# Designing a minibinder against the universal stress protein UspA

The target is UspA, a universal stress protein from Coriobacteriia, and this sequence may cover just one of its domains.

Target: MAQYARIFAALDGGSTQEAVARRAVQVAHNSGAELLFGHVIDSVPYEANGIDFAALCEDGKKNLEHDLAAILAEAKEDPNIVSVDLKVHAGRITDTLAESLIEPFEPDLVICGARGLSNLKYAFVGSVSTYLIRNIKCDVLVVKPEHHDSVKL

The site includes a strand (D139 to K144), a helix carrying I133 and R134, and a loop carrying Y122, F124 and V125. The binder is a 64-residue miniprotein whose first strand pairs with that target strand.

Starting binder: NYEALHIRKEGKRYLIFRAYVPREDADELIESVKEFAKDNGFPIVKPRVKYEDDGANVDFILEI

Here is the predicted structure of the unmutated complex.
Amino acid sequence: MAQYARIFAALDGGSTQEAVARRAVQVAHNSGAELLFGHVIDSVPYEANGIDFAALCEDGKKNLEHDLAAILAEAKEDPNIVSVDLKVHAGRITDTLAESLIEPFEPDLVICGARGLSNLKYAFVGSVSTYLIRNIKCDVLVVKPEHHDSVKL
Amino acid sequence: NYEALHIRKEGKRYLIFRAYVPREDADELIESVKEFAKDNGFPIVKPRVKYEDDGANVDFILEI
């Protein structure tokens, strides 16, 4: 795998985000990279309700920090990883990923997940992953986690 | 895990698909990748399957 300097990891807030986050930390460690995690909250369901999007994004960030606490701590303590940050925006998902998170960061790798937890017939299914492959100029790594049983921990 | 890496090399674009799956899932996965390639008009440059004791390595390179 190439050595990357600036890695952006797109988190879905759900089923793929742990696998994406762990893979992003691994690549950042191996490359000695800056690492930015990003999440977009889809604003379309909320536009008619007068929702405070700043509060929505702050709550979303807190939830992600809680859900990924161990992974984030490991990355921040890793001397090979230059920096670790997490940003949450609200908007139309693909436009906001590109314009608000990816373009300002200027990554040379974007990592994202593919949804479809137990559906093998669409290995690359996901409007976000397809959009990134088609539209983003840097390398794109799509990670699809193995299907997960409901958690039996 | 399944992974696909999109790269540019020598003016061409490639999607490098790699997975390790249970043996019983290998045929369905292979057909899914072939169907994706056909539906999008992506030639499969290098199909490769290697069976192990408890699974199969599936490795495809698609020109996109």
């Amino acid at each position: 795998m190439a050595q990357y300097a600036r890695i952006f990891a797109a988190l879905d807030g759900g089923s793929t985000q742990e696998a994406v986050a762990r893979r992003a930390v691994q690549v950042a460690h191996n490359s000695g990279a800056e690492l930015l995690f990003g999440h977009v909250i889809d604003s379309v369901p909320y536009e008619a309700n007068g929702i405070d999007f700043a509060a929505l994004c702050e709550d979303g960030k807190k939830n992600l920090e809680h859900d990924l606490a161990a992974i984030l701590a490991e990355a921040k303590e890793d001397p090979n990883i230059v920096s670790v940050d997490l940003k949450v925006h609200a908007g139309r998902i693909t436009d906001t990923l590109a314009e608000s998170l990816i373009e300002p960061f200027e990554p040379d790798l974007v990592i994202c997940g593919a949804r479809g937890l137990s559906n093998l017939k669409y290995a690359f299914v996901g409007s976000v992953s397809t959009y990134l492959i088609r539209n983003i100029k840097c390398d794109v790594l799509v990670v699809k986690p193995e299907h997960h049983d409901s958690v039996k921990l | 895990n399944y992974e696909a890496l999109h790269i540019r090399k020598e003016g061409k674009r490639y999607l490098i698909f790699r997975a390790y799956v249970p043996r019983e899932d290998a045929d369905e996965l292979i057909e899914s990748v072939k169907e994706f390639a056909k539906d999008n008009g992506f030639p499969i440059v290098k199909p490769r399957v290697k069976y192990e004791d408890d699974g199969a390595n599936v490795d495809f390179i698609l020109e996109i």

Nothing here is measured in a lab: the structures are predicted, and each effect is judged by a computed interface score. Each design is compared with the parent, the best sequence so far. Changes are always to the binder, and residues numbered above 64 always belong to the target.

## The paired strand and the scaffold behind it

The first design combines A4F and R8D, and it underperforms the parent in silico. Originally, A4 touches F124 and pairs its backbone with V142, while R8 hydrogen-bonds to the K137 backbone. The variant cannot be placed reliably. The ring may crowd the pairing, or aspartate may be a poor partner for a backbone carbonyl.

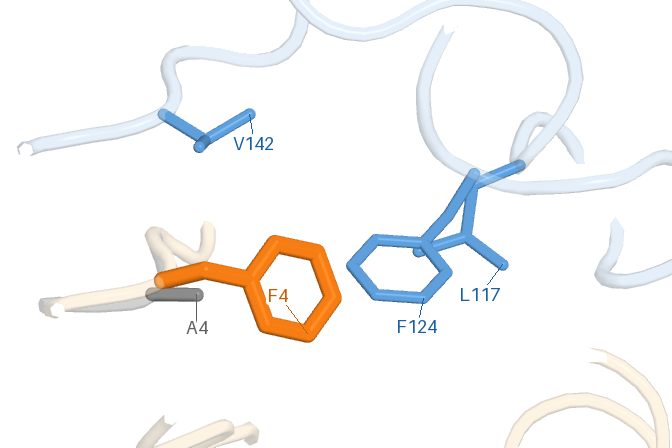
A4F near target L117, F124 and V142, with the old side chain in gray, the new one in orange and target residues in blue. These views use one predicted model apiece and draw its polar contacts as dashes; some don't hold up in repeat predictions, and the text doesn't count them.

G55R, on the fourth strand, is superior by the score and becomes the parent. Neither residue holds a steady target contact here. Binder E3 stops packing against target R23, and binder R18 comes near that same positive charge, so the contacts don't explain the gain. Replacing glycine may simply steady the strand.

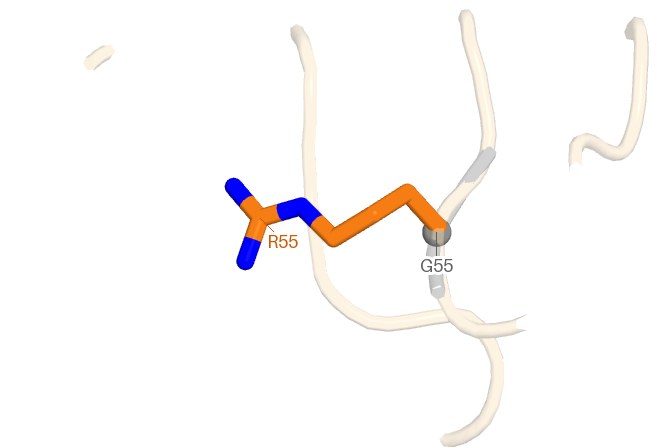
G55R with the old binder overlaid on the new pose, and no target residue close enough to draw.

Changing Y2M, A4L and H6A together outperforms the parent by a wide margin, and all three carry forward. The backbone bonds to K144, V142 and V140 survive as the pose shifts. M2 adds F124 to its K144 contact, L4 trades F124 for V125 and V142, and A6 gives up histidine's contact with I133. Binder R13 now hydrogen-bonds to the backbone of I133, I136 and C138. The strand probably fits the greasy surface better, though no single change can be credited.

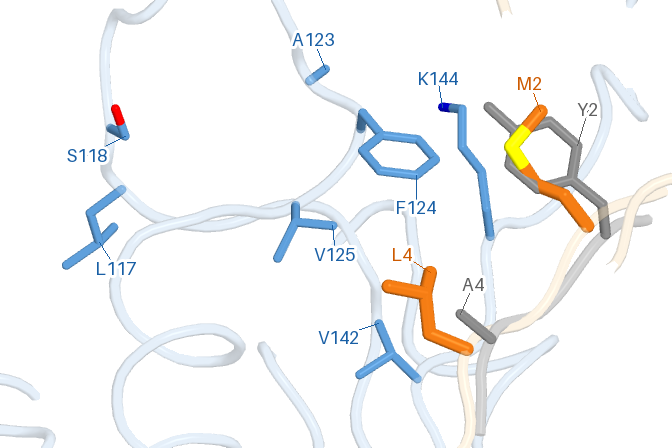
Y2M and A4L among target residues including F124, V125, V142 and K144.

A6G is far inferior by the score. Alanine's only steady contact is its backbone bond to V140, yet with glycine there is no dependable pose. Glycine's flexibility likely undermines the strand pairing.

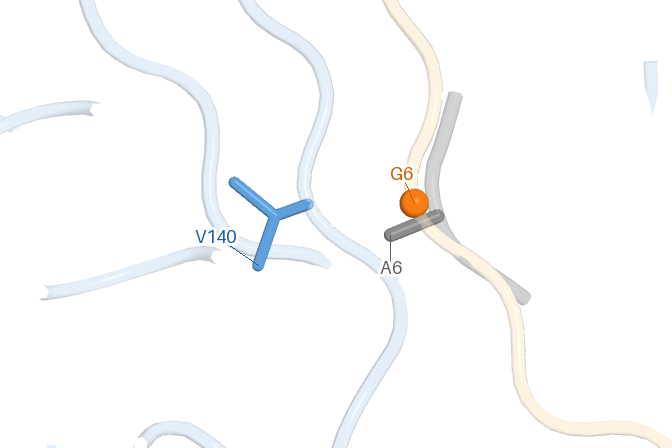
A6G beside target V140.

## The strands and the end of the target helix

With R13T, S32V and I64Y, the design underperforms in silico. Threonine loses all of R13's hydrogen bonds, V32 gains contact with Y122, and position 64 goes from grazing I133 to grazing R134. Binder R8 picks up backbone bonds to L132 and I133, perhaps partly compensating. Arginine suits the carbonyls exposed at a helix end, making R13T the likeliest cost.

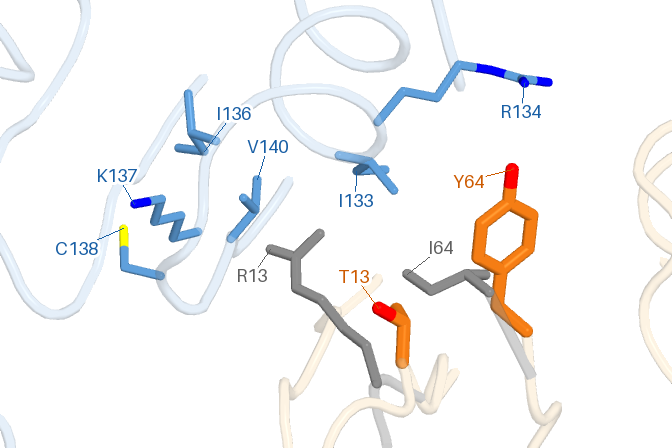
R13T and I64Y near target I133, R134, I136, K137, C138 and V140.

I7L with F42I scores far below the parent. L7 only brushes D139, where isoleucine packs, and I42 loses the ring's contact with R134. Both swaps stay hydrophobic, so shape probably matters: beta-branching favors a strand, and a flat ring can lie along an arginine.

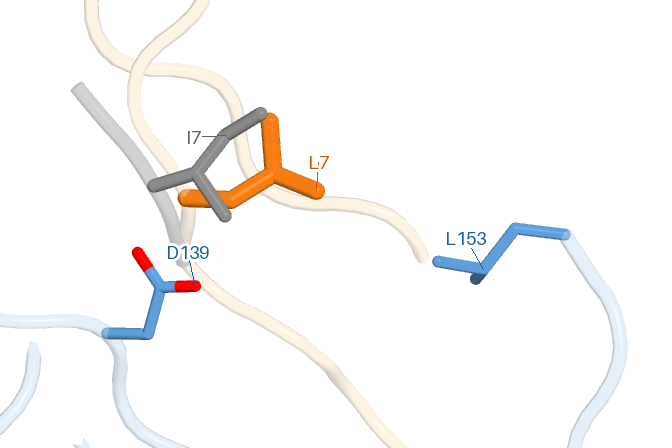
I7L near target D139 and L153.

The combination A6I, I7V and R13T underperforms heavily. I6 gains packing against I133 and V140, but V7 hardly reaches D139 and T13 again loses the hydrogen bonds. The pose shifts, and binder L4, L15 and L17's predecessor F17 lose contact with V125, I133 and F124, respectively. Extra bulk at position 6 may push its neighbors away.

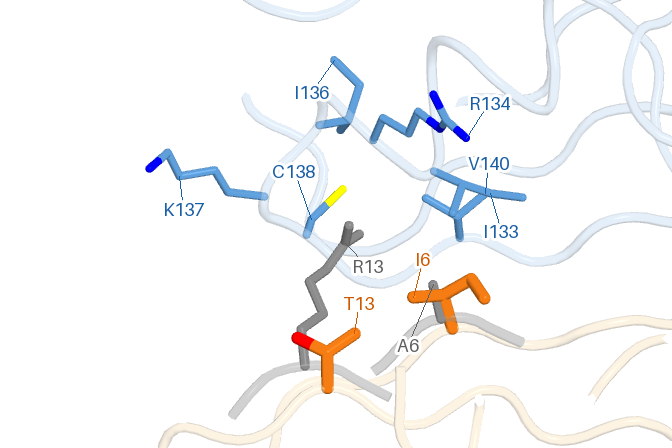
A6I and R13T near target I133, R134, I136, K137, C138 and V140.

A design with L5Q, F42L and I64A is markedly inferior. Q5 keeps the L141 contact and adds a hydrogen bond to target Y4, while L42 loses R134 and A64 loses a marginal touch on I133. Binder L4 also comes off V125 and V142. The new hydrogen bond apparently cannot offset the lost packing.

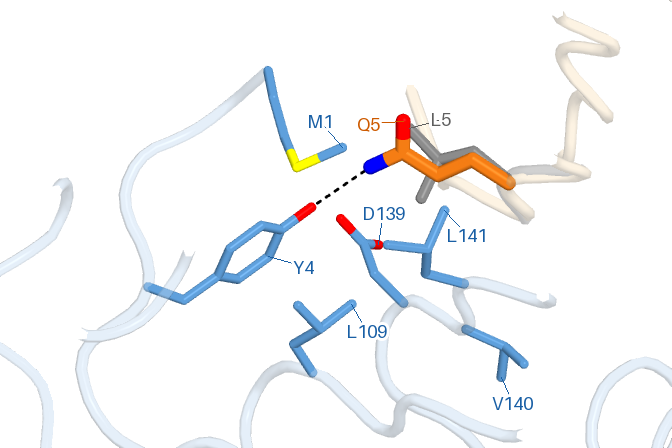
L5Q among target residues including Y4, D139 and L141.

L4M comes out level with the parent, which stays. Methionine keeps both the packing and the backbone bond with V142, and touches F124 in place of V125. This position seems to accept either flexible hydrophobic side chain.

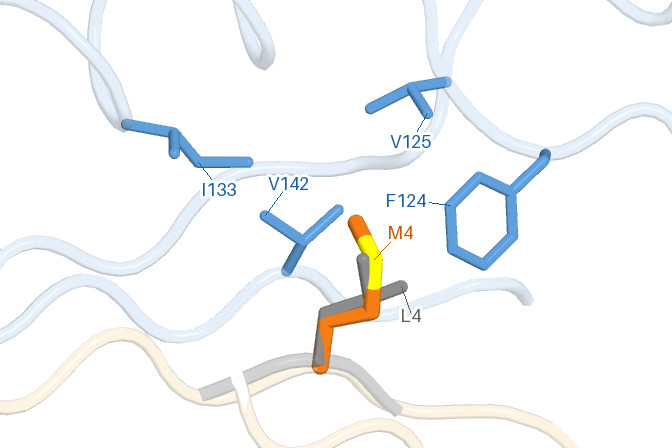
L4M near target F124, V125, I133 and V142.

## The binder helix and its neighbors

L29P, F36V and N40D together underperform badly in silico. P29 packs against Y122, where leucine only skims F124. V36 loses the ring's contacts with F124 and V125, and D40 loses the hydrogen bond to R134 despite its complementary charge. Proline may also distort the helix, so there are several plausible causes.

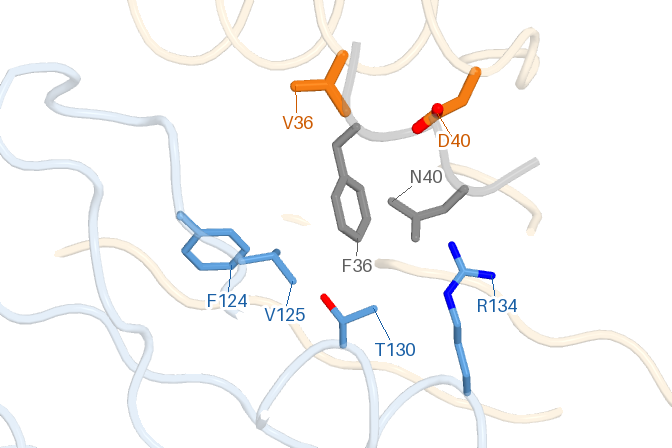
F36V and N40D near target F124, V125, T130 and R134.

Pairing L15F with N40Y is far inferior by the score. F15 still touches I133, and Y40 swaps asparagine's hydrogen bond for packing on Y122, T130 and R134. Meanwhile binder F42 loses R134 and L4 loses V125. The larger rings may displace packing that already fits.

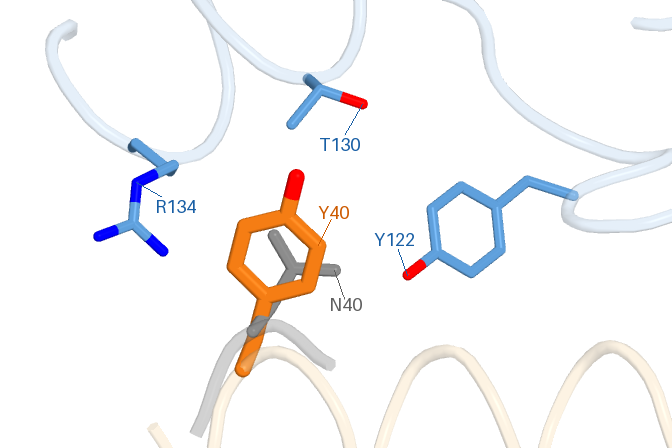
N40Y near target Y122, T130 and R134.

With A6F, F17M and N40W, the score again falls well short of the parent's. F6 reaches I133, and W40 covers T130, I133 and R134 without the hydrogen bond. M17 makes only glancing contact with F124, and binder R13 loses its bonds to I136 and C138. Added bulk seems to come at the expense of polar anchors.

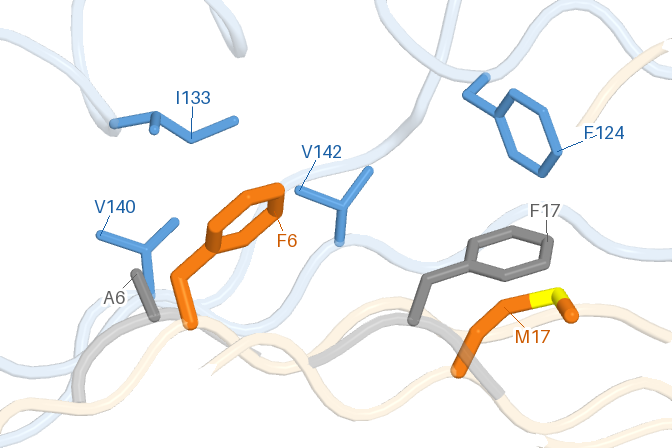
A6F and F17M near target F124, I133, V140 and V142.

The design carrying E31R, E35N and F60V underperforms the parent. None of these positions holds a steady target contact before or after, and the contacts gained elsewhere don't explain the drop. Shrinking F60 might weaken the binder's own core.

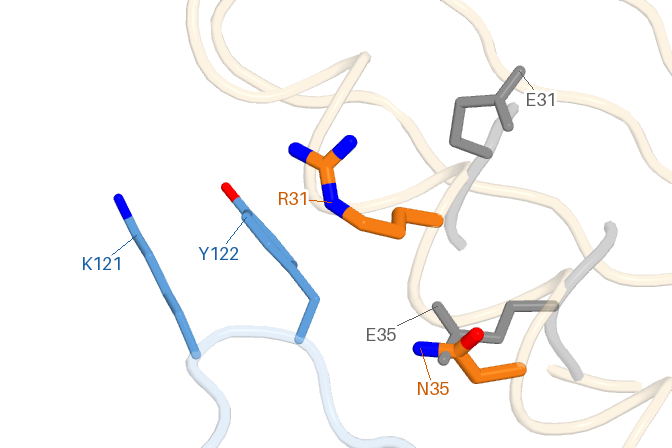
E31R and E35N near target K121 and Y122.

S32W, V33Y and F36Y give an inferior design by the score. W32 spreads over Y122 through V125, where serine has no steady contact. However, Y33 barely keeps valine's contact with F124, and Y36 retains only V125. Covering more of this loop apparently does not replace a close fit around F124.

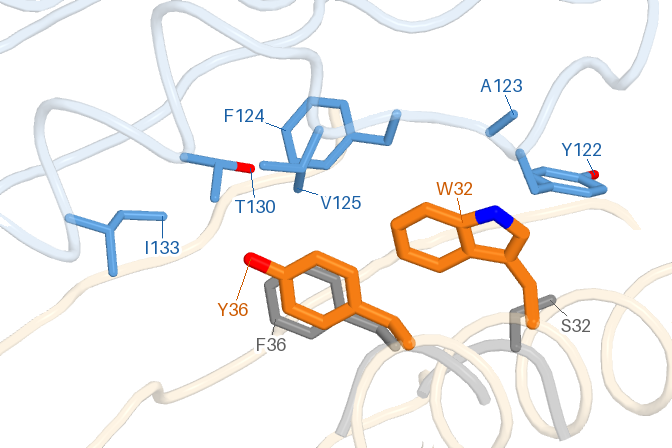
S32W and F36Y near target Y122, A123, F124, V125, T130 and I133.

N1R plus N40W underperforms by a large margin. N1 lightly touches E146, whereas R1 sits near target R23 and may be repelled by it. W40 again trades the hydrogen bond for packing on T130 and R134, while binder L4, L15 and F36 each lose a hydrophobic contact.

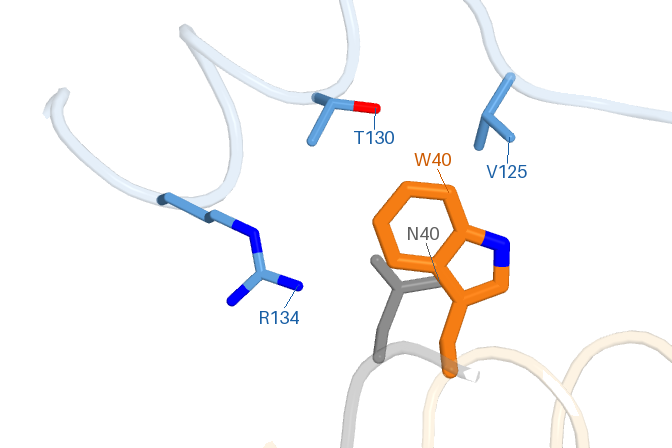
N40W near target V125, T130 and R134.

V33K with F42D is also far inferior. K33 loses F124, and D42 leaves R134 and just grazes Y122. The pose moves, pulling binder L15 off I133 and F36 off F124. Charged groups probably fit poorly in these packing positions, even an acid in place of the ring beside an arginine.

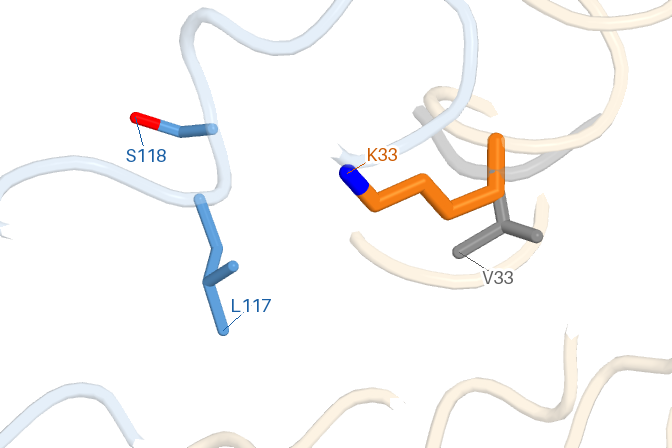
V33K near target L117 and S118, with the old binder overlaid on the new pose.

N40V alone underperforms in silico. Valine loses the hydrogen bond and scarcely touches R134, and binder F42 loses its R134 contact too. This single change supports a preference for asparagine, whose hydrogen bond none of the replacements tried so far reproduces. Since that bond involves backbone, the side chain may act partly by shaping the helix end.

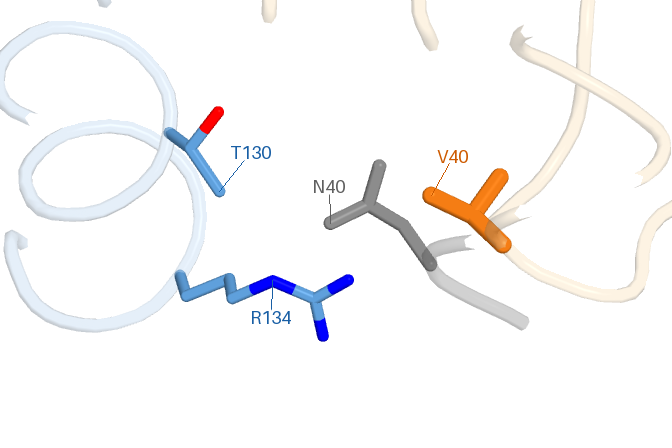
N40V near target T130 and R134.

## Around target F124

M2R with L15F is far inferior by the score. In the parent, M2 lies against F124 and K144, and L15 against I133. The variant has no trustworthy pose. A positive charge beside K144 is a plausible cause, though L15F may contribute.

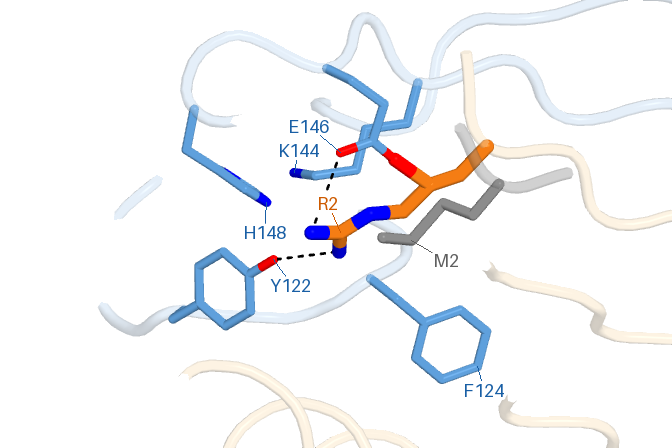
M2R near target Y122, F124, K144, E146 and H148.

F17L with E35F outperforms the parent, and both changes are kept. L17 packs against F124 just as phenylalanine does, and position 35 has no steady target contact either way. Leucine may fit more comfortably, but the contacts don't show which change helps.

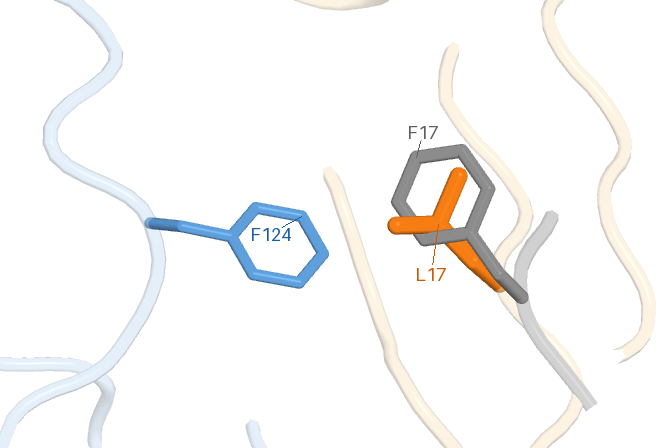
F17L beside target F124.

## What the target wants from a binder

That design is the best overall and far outperforms the start in silico, with a confidently predicted interface. It carries Y2M, A4L, H6A, F17L, E35F and G55R.

Final binder: NMELLAIRKEGKRYLILRAYVPREDADELIESVKFFAKDNGFPIVKPRVKYEDDRANVDFILEI

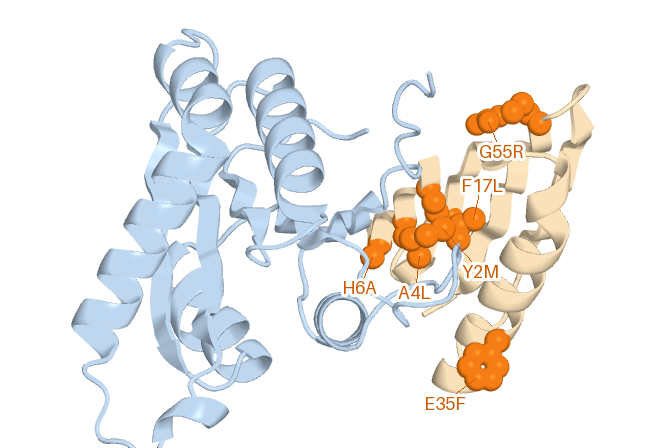
The final complex, with the target in pale blue, the binder in pale orange and side chains that differ from the start as orange spheres.

The predictions favor a binder strand whose positions 2, 4 and 6 pair with target K144, V142 and V140. The preferred side chains are methionine at 2, leucine or methionine at 4, and alanine at 6. On the other face, binder E3 forms a salt bridge with target R23, L5 rests on L141, and I7 rests on D139.

Target F124 and V125 favor closely fitted hydrophobic partners, supplied by binder M2, L4, L17, V33 and F36. Around the target helix end, the models favor R13 for backbone hydrogen bonds, L15 against I133, and N40 and F42 against R134. The final model also shows salt bridges from binder D25 to K121 and from R55 to E146, plus several helix contacts with Y122, although Y122 contacts also appear in inferior designs.

The predictions argue against glycine at binder position 6 and valine at 40. With less certainty, because these changes come in groups, they also disfavor bulk at 6, aromatic rings at 4, 15 or 40, arginine at 1 or 2, proline or buried charge in the helix, and giving up I7, R13 or F42. Throughout, a good fit that preserves the hydrogen bonds scores better than simply touching more of the target.